# Mutating an antibody Fv against a bacterial antibiotic biosynthesis monooxygenase

Target monooxygenase: MERPVILERAIFAIKPGQAKDFEAAFAKAGPLIRAAKGCVQADMRPGIENPDSYILLVLWESVDDHMKGFRESPAFTEWRALLGPHFASPPAMEHYAEPL

Starting Fv: VH: EVQLVQSGAEVKKPGESLKISCKGSGYNFAYSFIGWVRQMPGKGLEWMGVIYPADSDTRYSPSFQGQVTISADKSISTAYLQWSSLKASDTAMYYCARDLFDYFFGYIDPDPVVWGKGTTVTVSS VL: QSVLTQPPSASGTPGQRVTISCSGSSSNIGSQSVYWYQQLPGTAPKLFIYRNSNRRSGVPDRFSGSKSGTSASLAISGLRSEDEADYYCAAVDSSLFTLVFGTGTKVTVL

Predicted complex (target, then binder):
Amino acid sequence: MERPVILERAIFAIKPGQAKDFEAAFAKAGPLIRAAKGCVQADMRPGIENPDSYILLVLWESVDDHMKGFRESPAFTEWRALLGPHFASPPAMEHYAEPL
Amino acid sequence: EVQLVQSGAEVKKPGESLKISCKGSGYNFAYSFIGWVRQMPGKGLEWMGVIYPADSDTRYSPSFQGQVTISADKSISTAYLQWSSLKASDTAMYYCARDLFDYFFGYIDPDPVVWGKGTTVTVSS
Amino acid sequence: QSVLTQPPSASGTPGQRVTISCSGSSSNIGSQSVYWYQQLPGTAPKLFIYRNSNRRSGVPDRFSGSKSGTSASLAISGLRSEDEADYYCAAVDSSLFTLVFGTGTKVTVL
């Protein structure tokens, strides 16, 4: 890895019956976070054991690029509007340091 | 440098309406959550609800749903808490706070958490 | 309605350790991070501990937080007179989609 990055990990619990709609919403929302300053990579994956659970893994150059840059932007407003209606509960989100 | 300035103390009678304000400065007001907290005299903190000013998305505690109105005017960086008909039991200190609760993230970032100094509301006949 | 339960008071002499409990449920403390606020008399609350155990910038390291199961704890080691305040735990409740505060604990320095 040429440059250390931090990892955002977010777990989304989706309302029963809305997984397909959530995936369609992410198809529109994904470009918003991927275009954010400091976003290196962003991938959303459905759970295998729990198909209504999703994990978002985002590589950021810094926590501030996520929490101040993206979160405090018009792109985040649109991100919320697209994804939020599908949440069964508040997402569980944490940041992790650079790889060992 | 981040500040929340709340409107002055209010003395009211039961049945009167009231709108108190919270003006934010030193940050992008539209893209941060503003929450409201009640503290009755000698009592603890109660979360009332939150607004995201950019799209006016608003969420209330079940205890306060239908009891108050939370709103914002992002053009003047101001959030509001409003009663259509005050009760004596509305006598309390009311705080606004930036990013106290981001219900969408489920995560409270310590850096942006800022509280106003509070507005005392007294409702008595 | 979801409430986090704290003892109404705790006390100690200067230099002692004081511990404040916060009891919740699986929908809040059991699944969500715990936050702690200090409120000095006549002032707005201040965030001291976030995400169970992390101190906010400027908070003395004699303050520590922990969580186990559906309960959390704030400890103040080396108690000082300036620590006399009300302390509140807080957590998101995932079933209600709300923030909930604890009932509050008044710490007295004897």
């Amino acid at each position: 890895m040429e440059r250390p990055v931090i990892l955002e990990r977010a777990i989304f619990a989706i309302k029963p019956g809305q997984a397909k709609d959530f995936e369609a919403a992410f198809a529109k929302a994904g470009p918003l976070i991927r275009a954010a300053k400091g976003c290196v990579q962003a991938d959303m994956r459905p759970g295998i054991e729990n198909p209504d659970s999703y994990i978002l893994l985002v590589l950021w150059e810094s926590v501030d690029d996520h929490m101040k840059g993206f979160r405090e932007s018009p792109a985040f407003t649109e991100w919320r509007a697209l994804l939020g209606p599908h949440f069964a509960s508040p997402p569980a989100m944490e940041h992790y340091a650079e790889p060992l | 440098e981040v500040q929340l300035v709340q409107s002055g103390a209010e003395v009211k009678k039961p049945g009167e309406s009231l709108k108190i304000s919270c003006k934010g400065s030193g940050y992008n007001f539209a893209y941060s959550f503003i929450g409201w907290v009640r503290q009755m005299p000698g009592k603890g903190l109660e979360w009332m609800g939150v607004i995201y000013p950019a799209d006016s998305d608003t969420r209330y505690s079940p205890s306060f749903q239908g009891q108050v109105t939370i709103s914002a005017d992002k053009s003047i960086s101001t959030a509001y808490l409003q009663w259509s008909s005050l009760k004596a039991s509305d006598t309390a200190m009311y705080y606004c706070a930036r990013d106290l609760f981001d219900y969408f993230f489920g995560y409270i970032d310590p850096d942006p958490v800022v509280w106003g100094k509070g507005t005392t509301v007294t409702v008595s006949s | 309605q979801s409430v986090l339960t704290q003892p109404p008071s705790a006390s100690g002499t200067p230099g002692q350790r004081v511990t404040i409990s916060c009891s919740g449920s699986s929908s809040n403390i059991g699944s969500q991070s715990v936050y702690w606020y200090q409120q000095l008399p006549g002032t707005a609350p201040k965030l001291f501990i976030y995400r169970n155990s992390n101190r906010r910038s400027g908070v003395p390291d004699r303050f520590s937080g922990s969580k186990s199961g559906t309960s959390a704890s704030l400890a103040i080691s080396g108690l000082r007179s300036e620590d006399e305040a009300d302390y509140y735990c807080a957590a998101v409740d995932s079933s209600l989609f709300t923030l909930v505060f604890g009932t509050g604990t008044k710490v007295t320095v004897l």

Binder residues carry H: or L: for the heavy or light chain, and target residues have no prefix. Numbering is sequential along each chain.

The site spans a helical stretch from H66 to R80, a loop from F87 to P91 and a strand from A92 to H95. It mixes charged residues (K68, R71, E72, R80) with hydrophobic ones (M67, F76, F87, P90, M93). Every structure and outcome here is computed, with nothing measured at the bench.

## Design 1: L:F97W

L:F97, in CDR-L3, lies against F87, A88, S89 and P90. With L:F97W in place, predicted binding stays level, and the starting Fv remains the baseline. Tryptophan covers the same residues, so its larger ring apparently adds little.

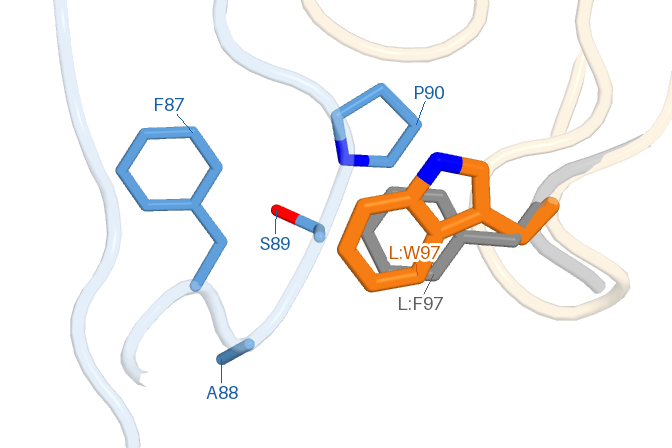
L:F97W beside F87, A88, S89 and P90, with the old side chain gray, the new one orange and target residues blue. Dashes in these pictures mark polar contacts in a single prediction; some don't hold up in repeat predictions, and the text doesn't count them.

## Design 2: H:G106F

H:G106, in CDR-H3, only grazes P91. Predicted binding after H:G106F is essentially unchanged, and the baseline stays. Phenylalanine also just brushes P91, suggesting that the ring finds no pocket to fill.

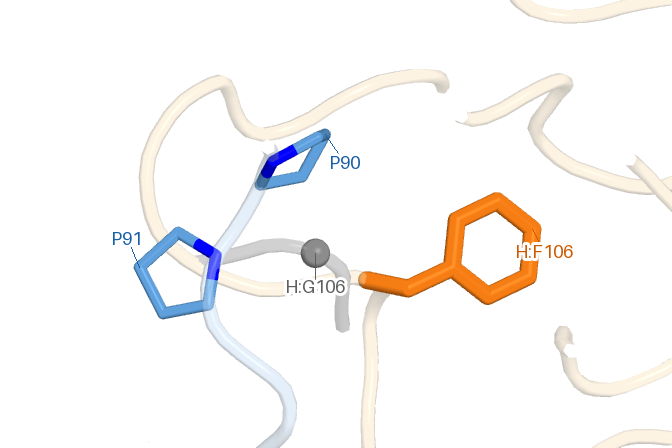
H:G106F with P90 and P91.

## Design 3: H:D55H, H:F105H, H:D111T

H:D55, in CDR-H2, touches T77 and forms a salt bridge with R80. In CDR-H3, H:F105 sits among H66, M67, R71, F76 and M93, while H:D111 has no lasting contact. For these mutations, predicted binding is far lower, and they are dropped. The variant cannot be placed reliably, so contacts offer no explanation. Making the well-packed H:F105 more polar is one plausible cause.

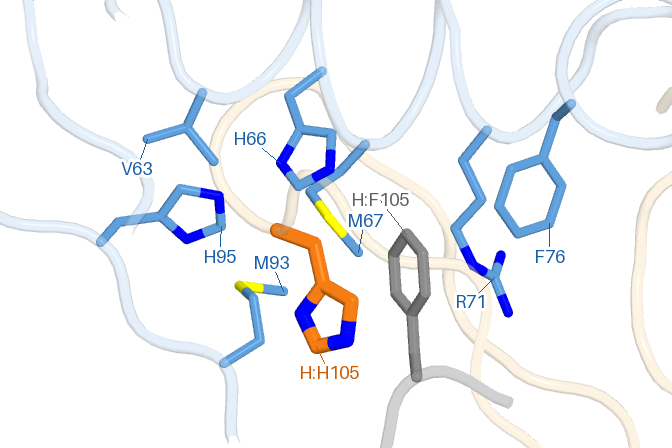
H:F105H laid onto the baseline pose, with V63, H66, M67, R71, F76, M93 and H95.

## Design 4: H:P112K

H:P112, late in CDR-H3, does not consistently reach the target. Modelled binding after H:P112K improves, and this becomes the baseline. Lysine rests against E72 and forms a salt bridge with it, so its reach and positive charge likely explain the gain. Elsewhere, H:D102 replaces H:D55 as a partner of R80, and H:D99 loses its bridge to R71.

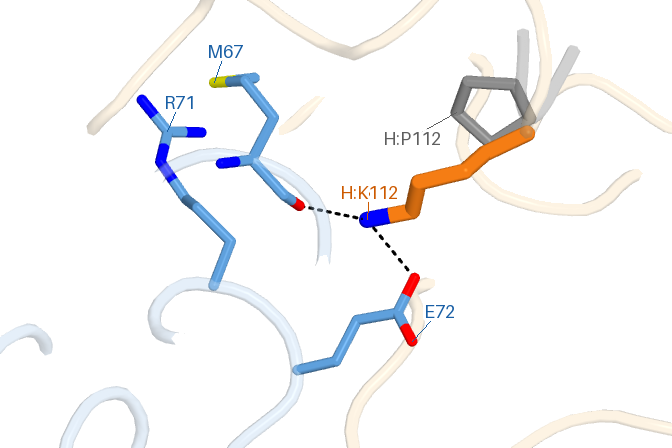
H:P112K with M67, R71 and E72.

## Design 5: H:F104W, L:F97I

H:F104, in CDR-H3, contacts R80, G84 and F87, and L:F97 covers F87 through P90. Were the binder to take on both mutations, the predicted result would be a large loss of binding, so neither is kept. Tryptophan retains the old partners, but isoleucine gives up F87 and A88. Thinner coverage of that loop may contribute, though this design cannot separate the two changes.

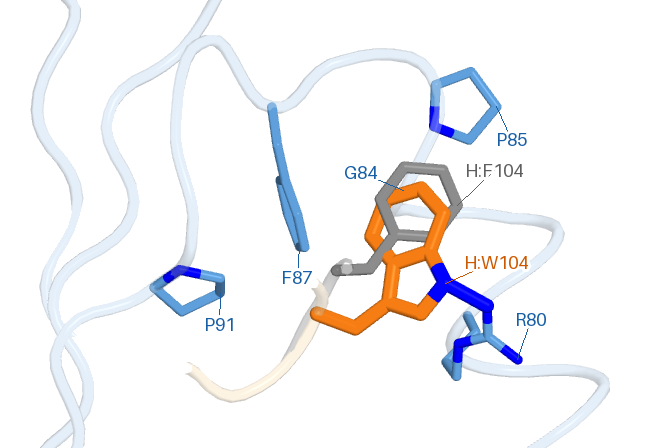
H:F104W with R80, G84, P85, F87 and P91.

## Design 6: H:D111G, H:K112G

H:D111 has no regular target partner, while H:K112 pairs with E72. With both glycines in place, predicted binding falls, and the baseline holds. Neither glycine engages the target. Losing the E72 salt bridge is the likely cost, and adjacent glycines may also loosen the loop.

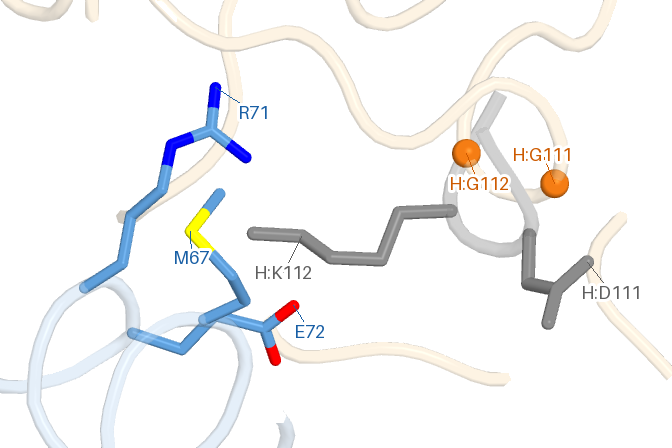
H:K112G and H:D111G with M67, R71 and E72.

## Design 7: H:F104W

H:F104, against R80, G84 and F87, now changes alone. Predicted binding after H:F104W is reduced, and the mutation is set aside. Tryptophan keeps G84 and F87 but leaves R80, which trades H:D102 for H:D55. The larger ring may fit poorly here. The loss is milder than in design 5, implying that L:F97I adds harm there.

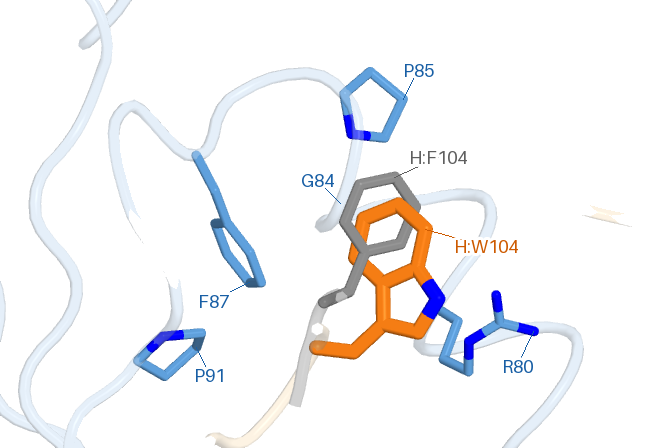
H:F104W with R80, G84, P85, F87 and P91.

## Design 8: H:P53T, H:Y103F

H:P53, in CDR-H2, makes no persistent contact, and H:Y103, in CDR-H3, skims R80 and P90. For this pair, predicted binding is much higher, and both enter the baseline. H:F103 settles against R80, as does H:D102, and H:F104 reaches P85. Removing the hydroxyl may favor packing along the arginine. H:T53 stays off the target but could reshape its loop, so neither mutation can claim the gain alone.

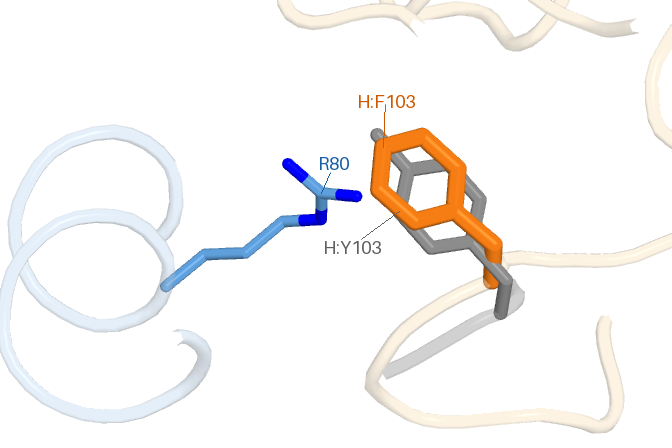
H:Y103F with R80.

## Design 9: H:D57N, H:F105L

H:D57, in CDR-H2, forms a salt bridge with R80. In this baseline, H:F105 lies among F12, F76, W79, R80, F87 and P91. Modelled binding after the two mutations deteriorates, and they are discarded. Asparagine touches R80 without the charge pairing, and leucine sits instead against M67, R71, F76 and M93. Either the missing charge or the missing ring could be responsible.

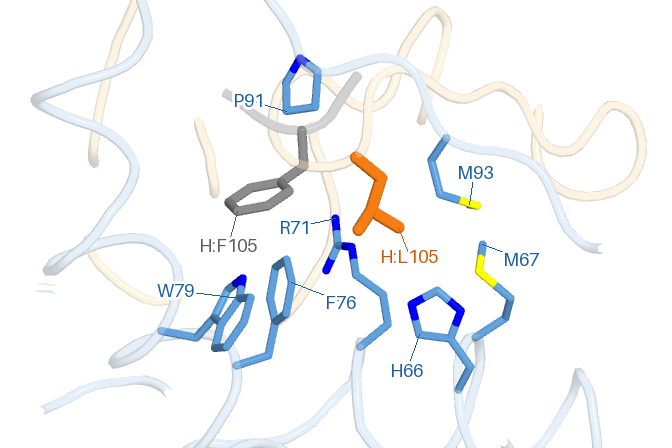
H:F105L with H66, M67, R71, F76, W79, P91 and M93.

## Design 10: H:D55V, H:F104I, H:K112L

H:D55 touches T77, H:F104 contacts R80, G84, P85 and F87, and H:K112 pairs with E72. Taking on all three mutations is predicted to weaken binding greatly, so the baseline stands. Valine keeps T77, isoleucine exchanges G84 and P85 for F76, and leucine hardly reaches E72. The lost lysine salt bridge echoes design 6 and probably accounts for part of the drop.

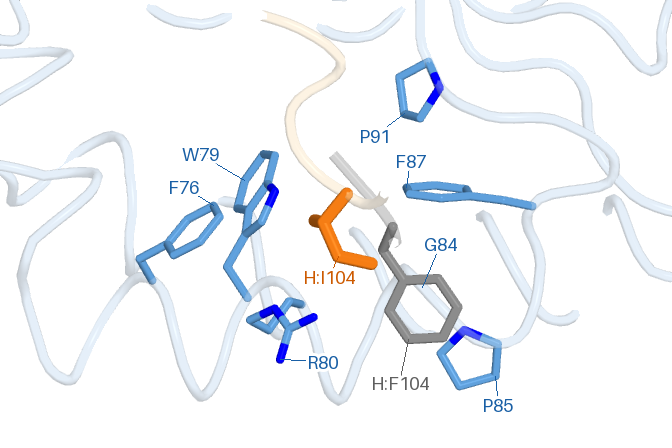
H:F104I with F76, W79, R80, G84, P85, F87 and P91.

## Design 11: H:F104R, L:F97K

H:F104 and L:F97 both touch F87, the first also meeting R80 and the second P90. With arginine and lysine in their places, predicted binding falls sharply, and neither is retained. No dependable structure emerges to show why. Both swap a hydrophobic ring for a positive charge, and R80 may repel the new arginine.

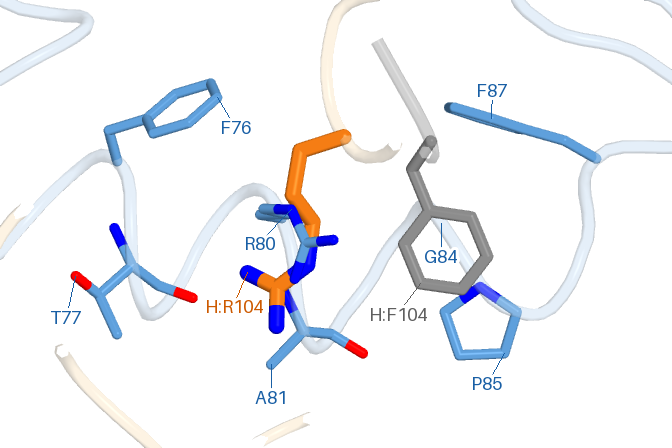
H:F104R laid onto the baseline pose, with F76, T77, R80, A81, G84, P85 and F87.

## Design 12: H:F33Y, H:D55G

H:F33, in CDR-H1, leans on R80, and H:D55 on T77. Predicted binding after these mutations is greatly reduced, leaving the baseline as it is. Tyrosine hydrogen-bonds to R80, glycine nearly loses T77, and H:D102 lets go of R80. The new hydrogen bond may be a poor trade for those contacts, although the two mutations are not tested separately.

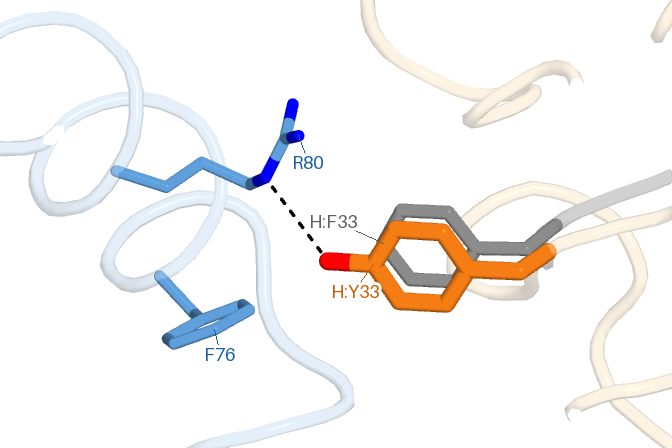
H:F33Y with F76 and R80.

## Design 13: H:F104S, H:Y107Q, L:S94T

H:F104 contacts R80, G84, P85 and F87. H:Y107, in CDR-H3, grazes M67 and R71, and L:S94, in CDR-L3, brushes A88 through P90. For this trio, predicted binding is higher, and it becomes the baseline.

Serine hydrogen-bonds to R80, glutamine lies on M93 and hydrogen-bonds to its backbone, and threonine rests on S89. The H:Y31 backbone also gains a hydrogen bond to R71. Well-placed polar groups seem to outweigh the lost ring, but no single mutation is isolated. H:D102 loses R80 here too, so that salt bridge appears dispensable.

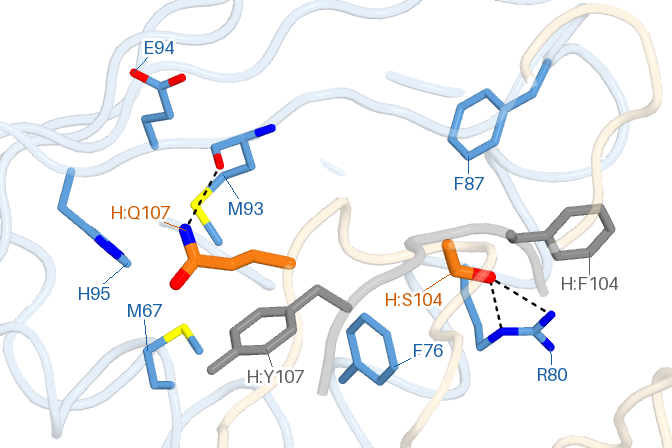
H:F104S and H:Y107Q with M67, F76, R80, F87, M93, E94 and H95.

## Design 14: H:F105D, H:D109E

H:F105 is now back among H66, M67, R71, F76 and M93, and H:D109, further along CDR-H3, pairs with K68. Modelled binding after both mutations deteriorates severely, and they are dropped. The new aspartate forms a salt bridge with R71 but approaches the like-charged E8, while glutamate touches M67 instead of pairing with K68. Putting a charge in a largely hydrophobic patch is probably costly, and losing K68 may compound it.

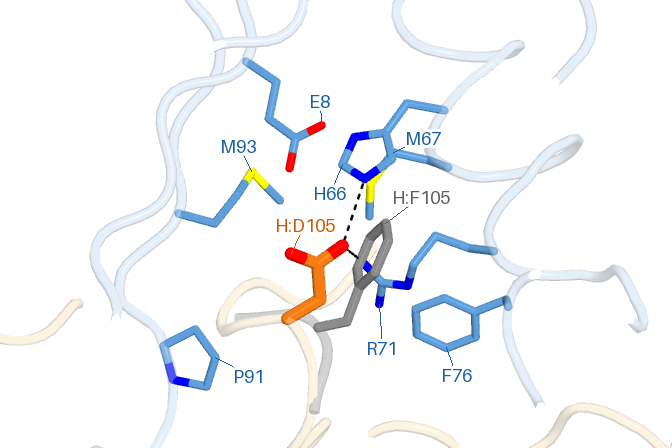
H:F105D with E8, H66, M67, R71, F76, P91 and M93.

## Design 15: H:F101V

H:F101, in CDR-H3, rests on P90. Were the binder to take on H:F101V, the expected result would be a loss of binding, so phenylalanine stays. Valine makes no stable contact, and the backbone hydrogen bond between H:G106 and M93 disappears. Aromatic rings stack well on proline, and valine is probably too short to substitute.

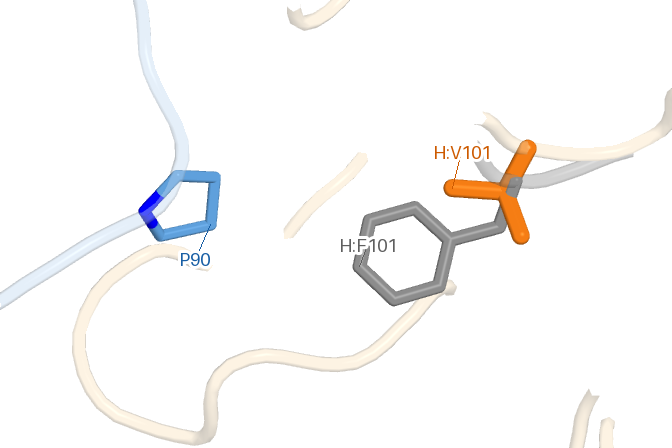
H:F101V with P90.

## Design 16: H:S104D

H:S104 touches R80 and hydrogen-bonds to it. With H:S104D in place, predicted binding falls steeply, and serine is kept. Aspartate contacts F76 and gains a salt bridge with R80, but the links from H:G106 to M93 and from H:D109 to K68 are lost. Burying a carboxylate beside F76 and disturbing the loop may cost more than the new pairing returns.

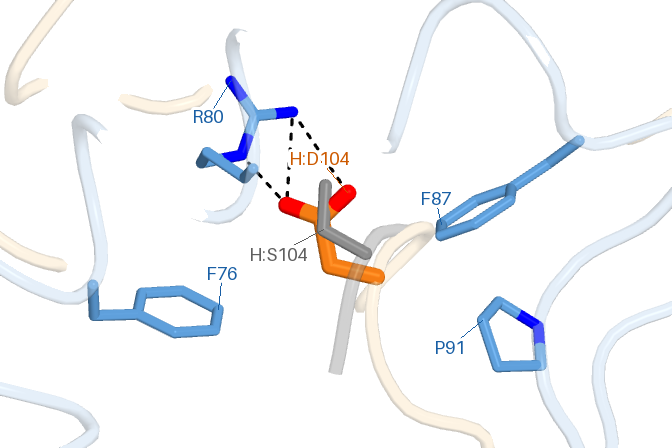
H:S104D with F76, R80, F87 and P91.

## The resulting Fv

Design 13 is the best overall, with a confidently modelled interface and much better predicted binding than the start. It carries H:P53T, H:Y103F, H:F104S, H:Y107Q, H:P112K and L:S94T.

Sequence: VH: EVQLVQSGAEVKKPGESLKISCKGSGYNFAYSFIGWVRQMPGKGLEWMGVIYTADSDTRYSPSFQGQVTISADKSISTAYLQWSSLKASDTAMYYCARDLFDFSFGQIDPDKVVWGKGTTVTVSS VL: QSVLTQPPSASGTPGQRVTISCSGSSSNIGSQSVYWYQQLPGTAPKLFIYRNSNRRSGVPDRFSGSKSGTSASLAISGLRSEDEADYYCAAVDTSLFTLVFGTGTKVTVL

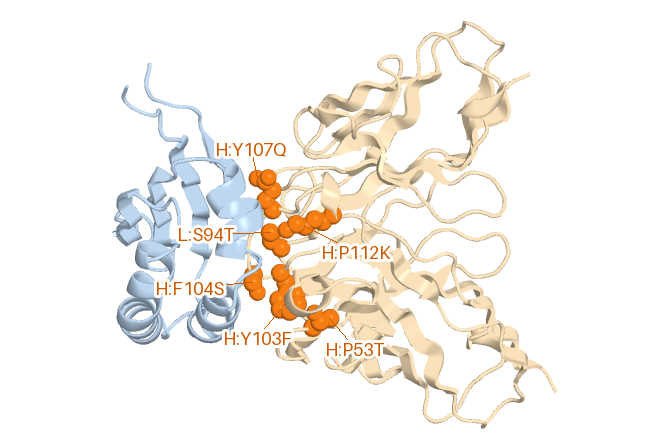
The whole complex, with the target pale blue, the binder pale orange and side chains that differ from the start as orange spheres.

## What this target wants

The predictions favor aromatic rings on the hydrophobic patches: H:F101 on P90, H:F105 near M67, F76 and M93, and phenylalanine or tryptophan at L:97 over F87 through P90. They also favor matched charges, most clearly H:K112 against E72. The best model additionally pairs H:D55 and H:D57 with R80, H:D102 with R71, and H:D109 with K68.

A small, neutral hydrogen-bonding residue at H:104, glutamine at H:107 and threonine at L:94 are favored as a group, as are H:T53 and H:F103 together.

The predictions disfavor tryptophan or aspartate at H:104 and valine at H:101. On evidence from combined mutations, they also argue against replacing H:F105, H:K112 or the ring at L:97. A new salt bridge is best judged alongside the contacts it displaces.